# Side-chain swaps in a minibinder for HisH

The target is imidazole glycerol phosphate synthase subunit HisH.

Target sequence: MKLIGIIDYQMSNLYSVCKAIEQVNAVPKIISNPEELKTISKIILPGVGSFDSAIHSLQKKNFIEPLKTYIKNGMPFLGICLGFQLLMQNSEEGKLEGLGIIQGKVKKFDKHLVRNIPHIGWNSIQITNEKSPLWVDFNTNLWFYFIHSYYVCLDNKNIESAFVKYGNLNFTVAISLDNIMAVQFHPEKSSQSGLTILKNFTKMS

Starting binder sequence: VDEFTAEELREMLEEAYMEFEEAVDEFAELFNKNGIKNPEEIQKYSRKFDEKDEAVEEAYRAYRRAKQ

Predicted starting complex, target first:
């Protein structure tokens, strides 16, 4: 039975992620310090809250370099919501550098392009990379739950695997690059469509 | 007030999660089956959903503190 590591840096809602992993027949393990990564073949970096607070918490718990090393070694990784944004170089939300694993930055929604900030509620995605492991066995209903005021702007859109339309703005909501997956929406809160993504992640090798 | 035991907090957490899952299923069915497209309606249901999600988070943190 495979363990799925769920990184706990005191900035995340872990329970729903753990329950969703159980529902797809995997075993969640909360990872509270970097040494525990040695026994884990797949990890999820969830996240809620501000960009700088998350980076500070990761630094304080000594996760920064171990996470970068883990990902560089090719182990499957899934970033969820803030965990997607933390992969970027920086964010307009804060002043601290992100993990810098993915070239890009996080920007705040411009109220002249979108009607409401935050982008909250269910919205449909459009898949741009059918080859991504995330989309295996996907039906045509691509509605997911979103709640965020900032969005990822990639330097290289070749790694984008899905986007959404929100007002007059199209923005990236999923990436797939080798072992690195990340989504802006919350699969753990998106019913069967979200569980399918988590199931597909647990099957990655 | 700190009147709840760890076991009582675990039960409250499980109840909160059950309510959250019901909301997840209700909203998924509304969007999948009925195709809700009105932005104000989407936002209204989303706020109700967010309240259930926040209740799970609060219950979980209380439970974890009681276990530490």
């Amino acid at each position: 039975m495979k363990l799925i590591g769920i990184i706990d840096y005191q900035m995340s809602n872990l329970y729903s992620v753990c329950k969703a992993i159980e529902q797809v027949n995997a075993v969640p393990k909360i990872i509270s310090n970097p040494e525990e990564l040695k026994t884990i073949s797949k990890i999820i970096l969830p996240g809620v809250g501000s960009f700088d607070s998350a980076i500070h918490s990761l630094q304080k718990k000594n996760f920064i370099e171990p996470l970068k090393t883990y990902i560089k070694n090719g182990m499957p990784f899934l970033g969820i919501c803030l965990g997607f944004q933390l992969l970027m170089q920086n964010s307009e939300e804060g002043k601290l550098e992100g993990l810098g694993i993915i070239q890009g930055k996080v920007k705040k929604f411009d109220k002249h392009l979108v009607r409401n900030i935050p982008h909250i509620g269910w919205n449909s995605i459009q898949i741009t990379n059918e080859k991504s492991p995330l989309w295996v066995d996907f039906n045509t209903n691509l509605w997911f739950y979103f709640i965020h005021s900032y969005y990822v702007c990639l330097d290289n859109k070749n790694i984008e695997s899905a986007f959404v339309k929100y007002g007059n703005l199209n923005f990236t909501v999923a990436i797939s690059l080798d072992n690195i997956m990340a989504v802006q929406f919350h699969p753990e809160k998106s019913s069967q469509s979200g569980l399918t993504i988590l199931k597909n992640f647990t099957k990655m090798s | 007030v700190d009147e709840f035991t760890a076991e009582e907090l675990r039960e409250m957490l499980e109840e909160a999660y059950m309510e959250f899952e019901e909301a997840v299923d209700e909203f998924a069915e509304l969007f999948n089956k009925n195709g809700i497209k009105n932005p104000e309606e989407i936002q209204k249901y989303s706020r109700k959903f967010d309240e259930k999600d926040e209740a799970v988070e609060e219950a979980y943190r209380a439970y974890r503190r009681a276990k530490q």

All structures and effects on binding below are computational predictions, presumably reasonable but not measured.

## Step 1: I42N+F49L

As a variant of the starting design, I42N+F49L is predicted to bind more strongly, and it becomes the current lead. Both swaps lie in helix 2. Binder Ile42 only grazes target Gly121 and Trp122, whereas Asn42 packs against Gly121 and hydrogen-bonds to the Trp122 backbone. Binder Leu49 keeps the phenylalanine's contact with target Tyr145 but loses Lys189. Elsewhere, binder Ser46 engages target Tyr145, and binder Tyr17 hydrogen-bonds to target Gln23. The added polar contacts may help, though neither swap is tested alone.

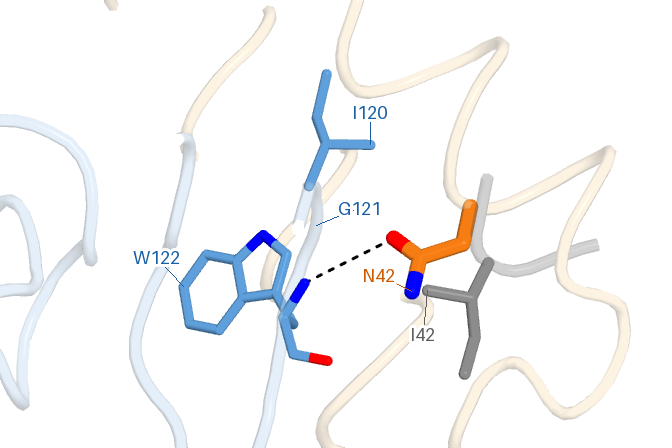
I42N near target Ile120, Gly121 and Trp122, with the old side chain gray, the new one orange and target residues blue. In every panel, a dashed line is a polar contact in that particular model; the text goes by what most predictions agree on, which may be fewer bonds.

## Step 2: P39E

The calculations predict that P39E strengthens binding, so it joins the lead. Binder Pro39, in helix 2, has no lasting target contact, and Glu39 only brushes target Arg115, Asn116 and Ile120. A negative charge near the arginine might be favorable, but such light contacts do not establish a cause.

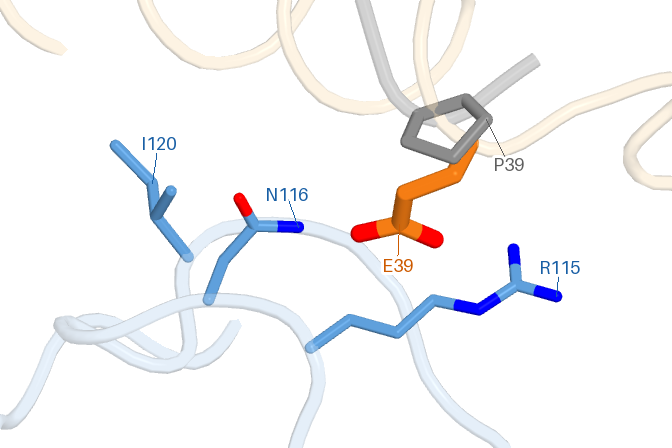
P39E with target Arg115, Asn116 and Ile120.

## Step 3: V56W

After V56W, the predicted affinity is far lower, and the swap is dropped. Binder Val56, in helix 2, rests against Tyr15 on a target helix. With tryptophan, the binder cannot be placed reliably. The large indole ring probably overfills a space that suits valine.

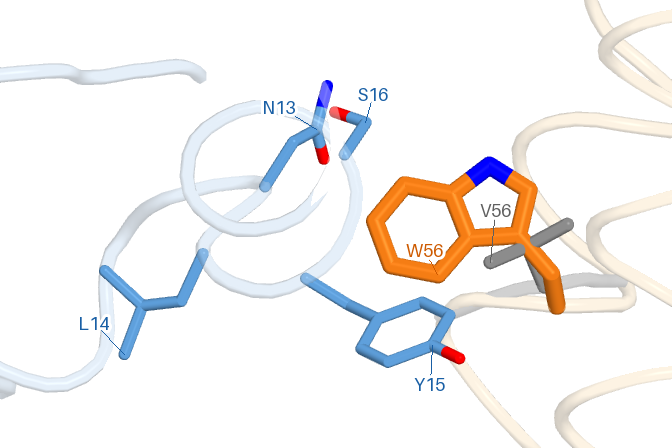
V56W with target Asn13, Leu14, Tyr15 and Ser16.

## Step 4: N32R+Y60F

Against the target, N32R+Y60F is predicted to outperform the current lead, and both swaps are kept. In helix 1, binder Arg32 gives up the asparagine's faint contact with target Trp143. In helix 2, binder Phe60 retains target Leu14 and Tyr15 and adds Ile30, so losing the hydroxyl may suit this hydrophobic patch.

Binder Ser46 also gains a hydrogen bond to the target Gly121 backbone, binder Asp50 a salt bridge to target Lys189, and binder Asp53 a hydrogen bond to target Asn13. The credit belongs to the pair.

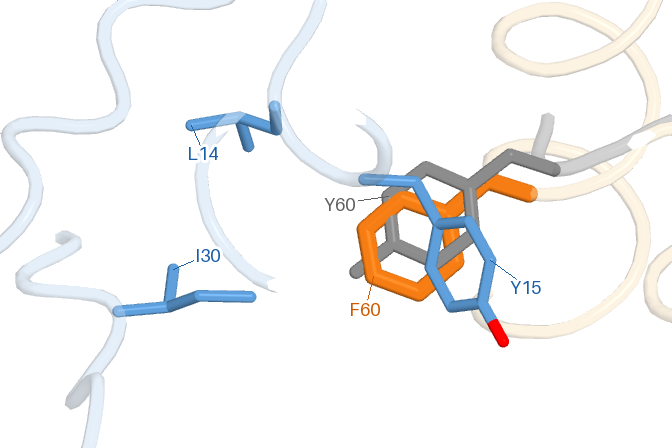
Y60F with target Leu14, Tyr15 and Ile30.

## Step 5: F20P+F60H

As a variant of the current lead, F20P+F60H is a far weaker predicted binder and is discarded. Binder Phe20, in helix 1, lies against target Lys189, while binder Phe60 covers target Leu14, Tyr15 and Ile30. The variant yields no trustworthy complex. Proline may disrupt the helix, and histidine may be too polar for the patch; either could be responsible.

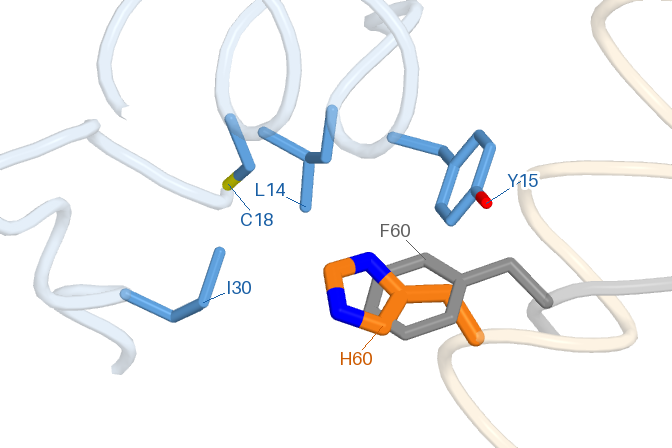
F60H with target Leu14, Tyr15, Cys18 and Ile30.

## Step 6: Q43R

Q43R is predicted to leave binding about the same, so glutamine stays. Binder Gln43, in helix 2, packs against Ile120 in a target loop. Arg43 keeps that contact, reaches target Asn116 and hydrogen-bonds to the target Pro118 backbone. Extra contacts need not mean a better design: the cost of ordering a long side chain may offset them.

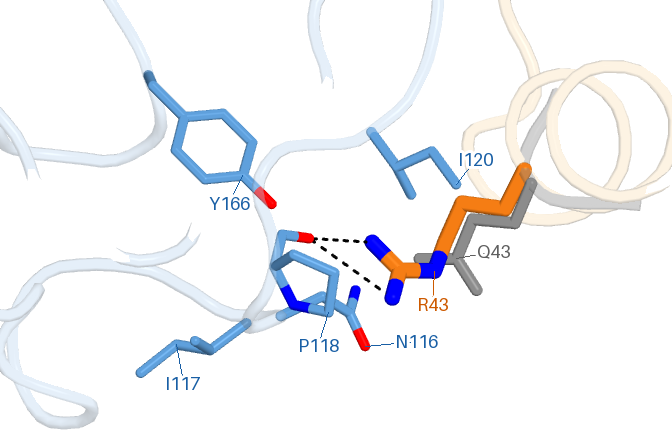
Q43R with target Asn116, Ile117, Pro118, Ile120 and Tyr166.

## Step 7: L49I

After L49I, the expected affinity is essentially unchanged, and the lead keeps leucine. Binder Leu49 packs against target Tyr145, whereas Ile49, branched nearer the backbone, just grazes target Trp122. Binder Phe31 loses its packing on Trp122, and binder Ser46 its bond to target Gly121. These contacts appear dispensable here.

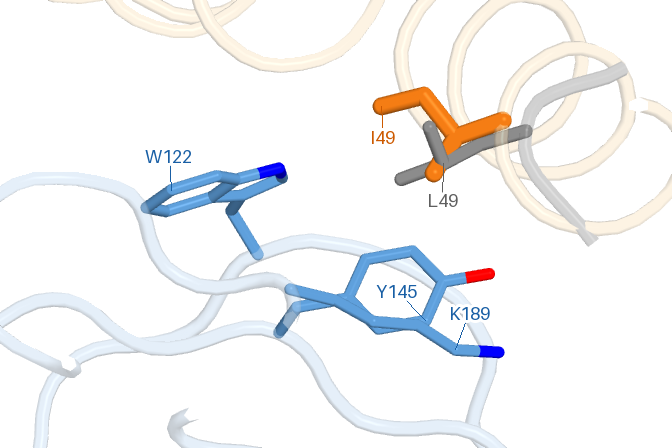
L49I with target Trp122, Tyr145 and Lys189.

## Step 8: E21M+L49M

E21M+L49M performs on par with the current lead in the predictions and is not adopted. In helix 1, binder Met21 loses the glutamate's hydrogen bond to target Gln23. Binder Met49 keeps target Tyr145 and adds Lys189, and binder Asp50 now packs on Tyr145 too. Meanwhile, binder Val24 loses target Ser191, and binder Ser46 its bond to target Gly121. Gains and losses may cancel, or each may matter little.

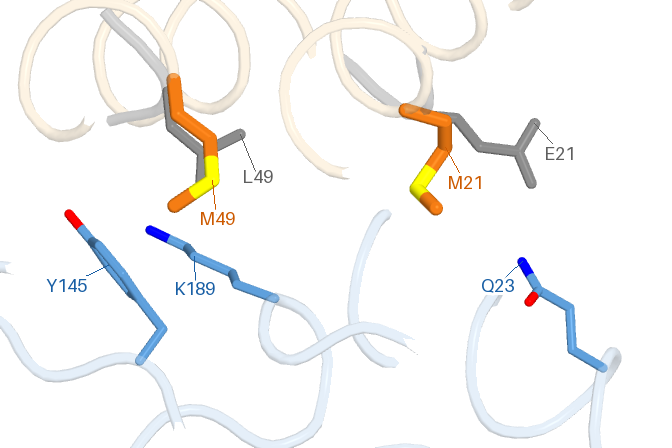
L49M and E21M with target Gln23, Tyr145 and Lys189.

## Step 9: R10K+F31A

R10K+F31A is predicted to bind about as well as the current lead, which stays in place. Both swaps lie in helix 1. Binder position 10 makes no stable target contact with either residue, and binder Ala31 still meets target Trp122, suggesting that the ring is not essential. Binder Phe27 gains target Gly121 and binder Leu49 gains target Lys189, while binder Asn42 loses its bond to the Trp122 backbone.

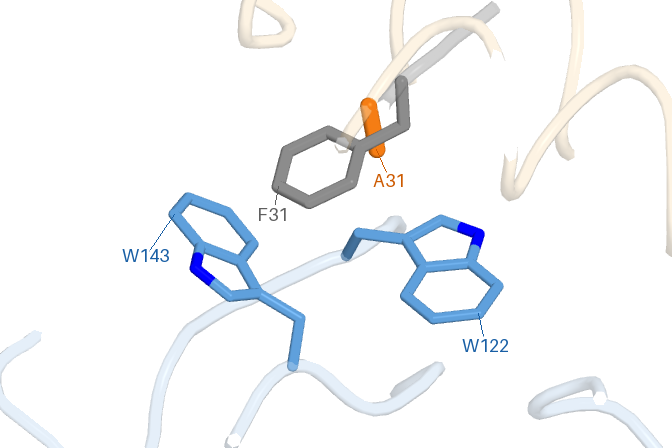
F31A with target Trp122 and Trp143.

## Step 10: F20Q

The calculations predict that F20Q greatly weakens binding, so Phe20 stays. Binder Gln20 trades the ring's packing on target Lys189 for a hydrogen bond to target Ser16. Binder Asp50 loses its salt bridge to Lys189, and binder Asp53 its bond to target Asn13. Lysine has a long hydrocarbon stem, and a ring laid against it may position the charged tip for pairing. The new hydrogen bond seems a poor substitute.

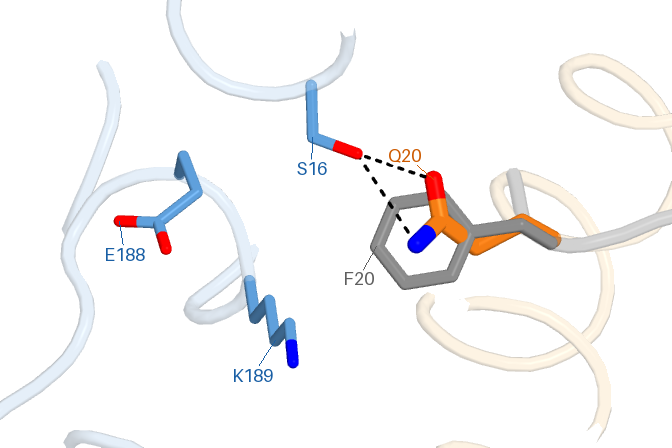
F20Q with target Ser16, Glu188 and Lys189.

## Step 11: E39D+F60M

After E39D+F60M, the predicted affinity is lower, and neither swap is kept. Binder Glu39 lightly touches target Arg115, Asn116 and Tyr166, while the shorter Asp39 hydrogen-bonds to Asn116. Binder Met60 retains target Leu14 and Tyr15 but loses Ile30. A flexible chain may fill this patch less well than phenylalanine, although the aspartate could also contribute.

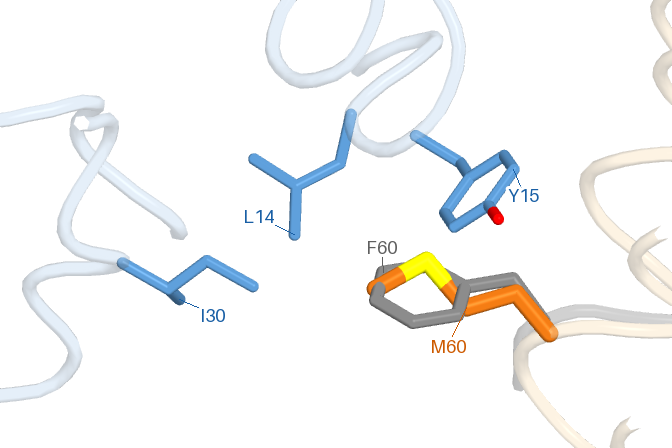
F60M with target Leu14, Tyr15 and Ile30.

## Step 12: F20A+F60H

Against the target, F20A+F60H is predicted to fare far worse than the current lead and is rejected. No reliable binding geometry emerges once the binder loses its phenylalanines against target Lys189 and against Leu14, Tyr15 and Ile30. Alanine favors helices, so helix breaking is an unlikely explanation, and lost hydrophobic packing fits better. Since a swap at binder position 20 is damaging alone in step 10, the histidine's share remains unknown.

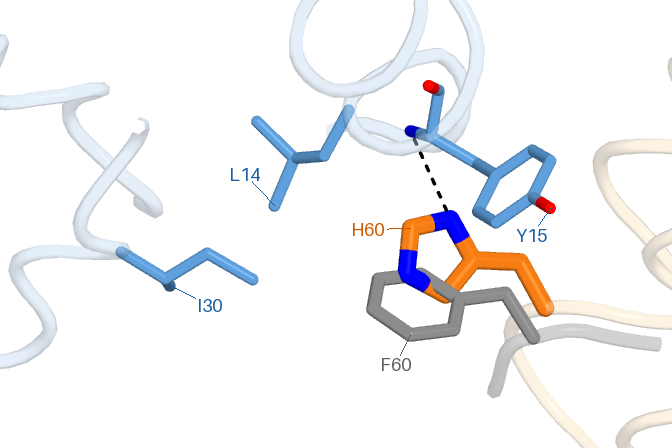
F60H with target Leu14, Tyr15 and Ile30.

## Step 13: L13Y+R64H

As a variant of the current lead, L13Y+R64H is expected to bind far more weakly and is set aside. Binder Leu13, in helix 1, packs against target Tyr15, and binder Arg64, in helix 2, forms a salt bridge with Asp8 on a target strand. The variant's placement is too uncertain to read contacts from. Tyrosine may crowd Tyr15, while the shorter, mostly neutral histidine is unlikely to preserve the bridge; the two effects cannot be separated.

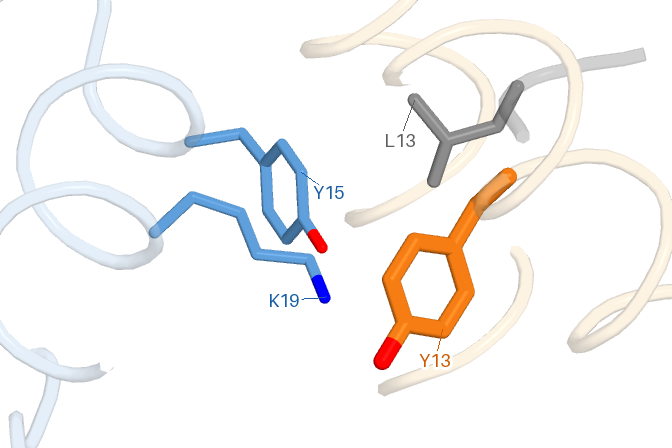
L13Y with target Tyr15 and Lys19.

## Step 14: D50E

D50E is predicted to strengthen binding and enters the lead. Binder Asp50, in helix 2, packs on target Ile147 and forms a salt bridge with target Lys189. Glu50 keeps both and adds packing and a hydrogen bond with target Tyr145. The extra methylene probably lets one acid reach all three partners. Binder Glu57 also gains a hydrogen bond to the target Ser16 backbone, while binder Asp53 loses its bond to target Asn13.

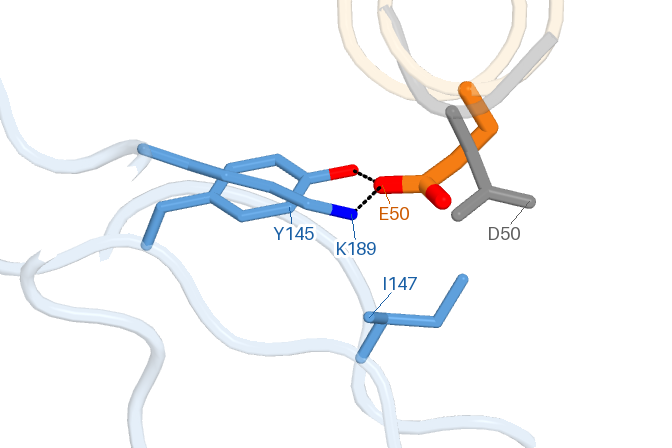
D50E with target Tyr145, Ile147 and Lys189.

## Step 15: F4Y+F27Y

After F4Y+F27Y, the computed affinity is about the same, and the lead is unchanged. Binder position 4, in a loop, makes no persistent target contact with either ring. Binder Phe27, in helix 1, packs against the target strand residues Trp122 and Tyr145, whereas Tyr27 only skims Trp122. The reduced packing has no evident cost.

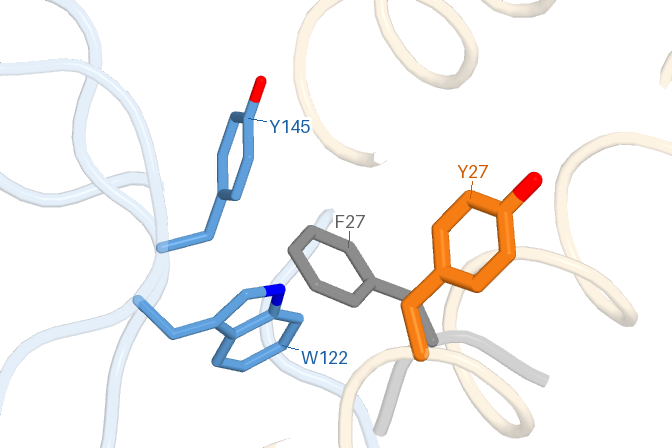
F27Y with target Trp122 and Tyr145.

## Step 16: F27Y

Alone, F27Y is predicted to perform on par with the current lead, so phenylalanine stays. Binder Tyr27 packs on target Trp122 but misses Tyr145. Binder Asp53 regains its bond to target Asn13, and binder Glu57 loses its bond to the target Ser16 backbone. The hydroxyl appears tolerated but finds no hydrogen-bond partner on the target.

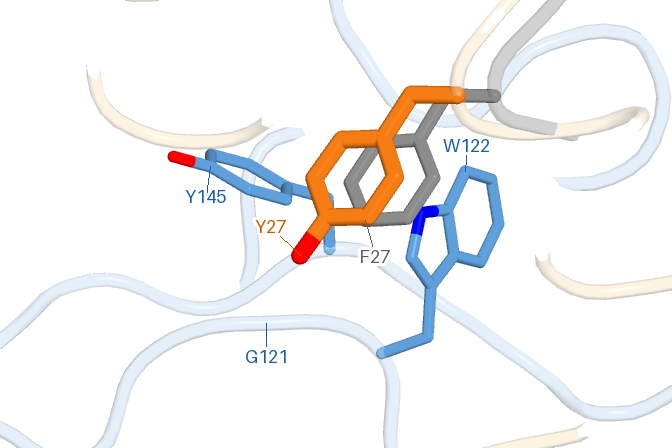
F27Y with target Gly121, Trp122 and Tyr145.

## Step 17: F27Y+A28G

F27Y+A28G is about as effective a predicted binder as the current lead and is not carried forward. In the lead, binder Phe27 and its helix neighbor Ala28 both pack on target Trp122, with Phe27 also reaching Tyr145. Tyr27 and Gly28 make only glancing contact with Trp122, again suggesting that close packing on this tryptophan is not critical.

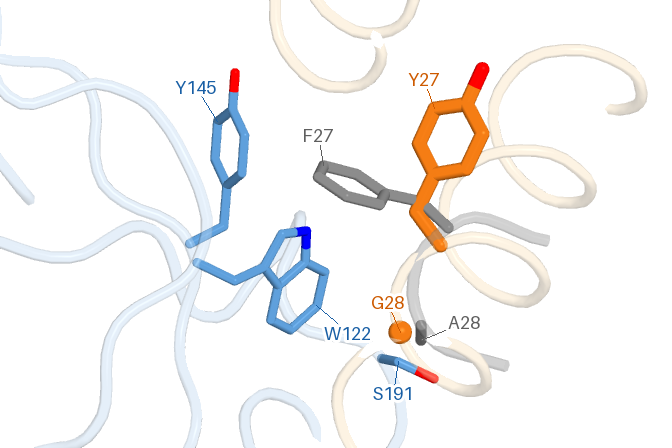
F27Y and A28G with target Trp122, Tyr145 and Ser191.

## The final design

The best design is the lead from step 14, carrying N32R+P39E+I42N+F49L+D50E+Y60F. It is predicted to bind far better than the starting design, with a confidently modelled interface.

Final binder sequence: VDEFTAEELREMLEEAYMEFEEAVDEFAELFRKNGIKNEEENQKYSRKLEEKDEAVEEAFRAYRRAKQ

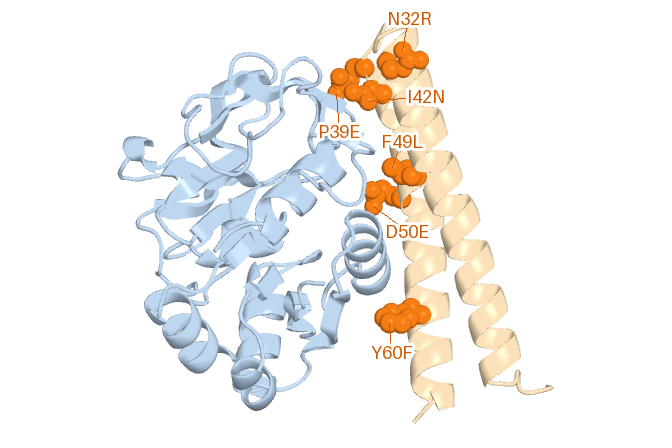
The final complex, with the target pale blue, the binder pale orange and side chains that differ from the start as orange spheres.

## What HisH wants from a binder

The predictions favor a binder that holds two regions. Around target Lys189, they favor phenylalanine at binder position 20 for packing and acids at 50 and 53 for salt bridges. Glutamate is preferred at 50, where it also reaches target Tyr145.

Around target Tyr15, they favor retaining binder Leu13, a compact Val56 and Phe60, which extends to target Leu14 and Ile30. Binder Arg64 pairs with target Asp8 nearby. The evidence for positions 13, 60 and 64 comes only from paired swaps.

Along the target loop from Arg115 to Gly121, the predictions favor binder Glu39 over proline. They also favor Asn42 together with Leu49, although isoleucine or methionine is tolerated at 49. Binder positions 27, 28 and 31, facing target Trp122, are forgiving, and position 43 accepts glutamine or arginine.

The predictions argue most clearly against great bulk at binder position 56 and against trading the ring at 20 for a polar side chain. Combinations that remove Phe60, or that replace both Leu13 and Arg64, are also disfavored.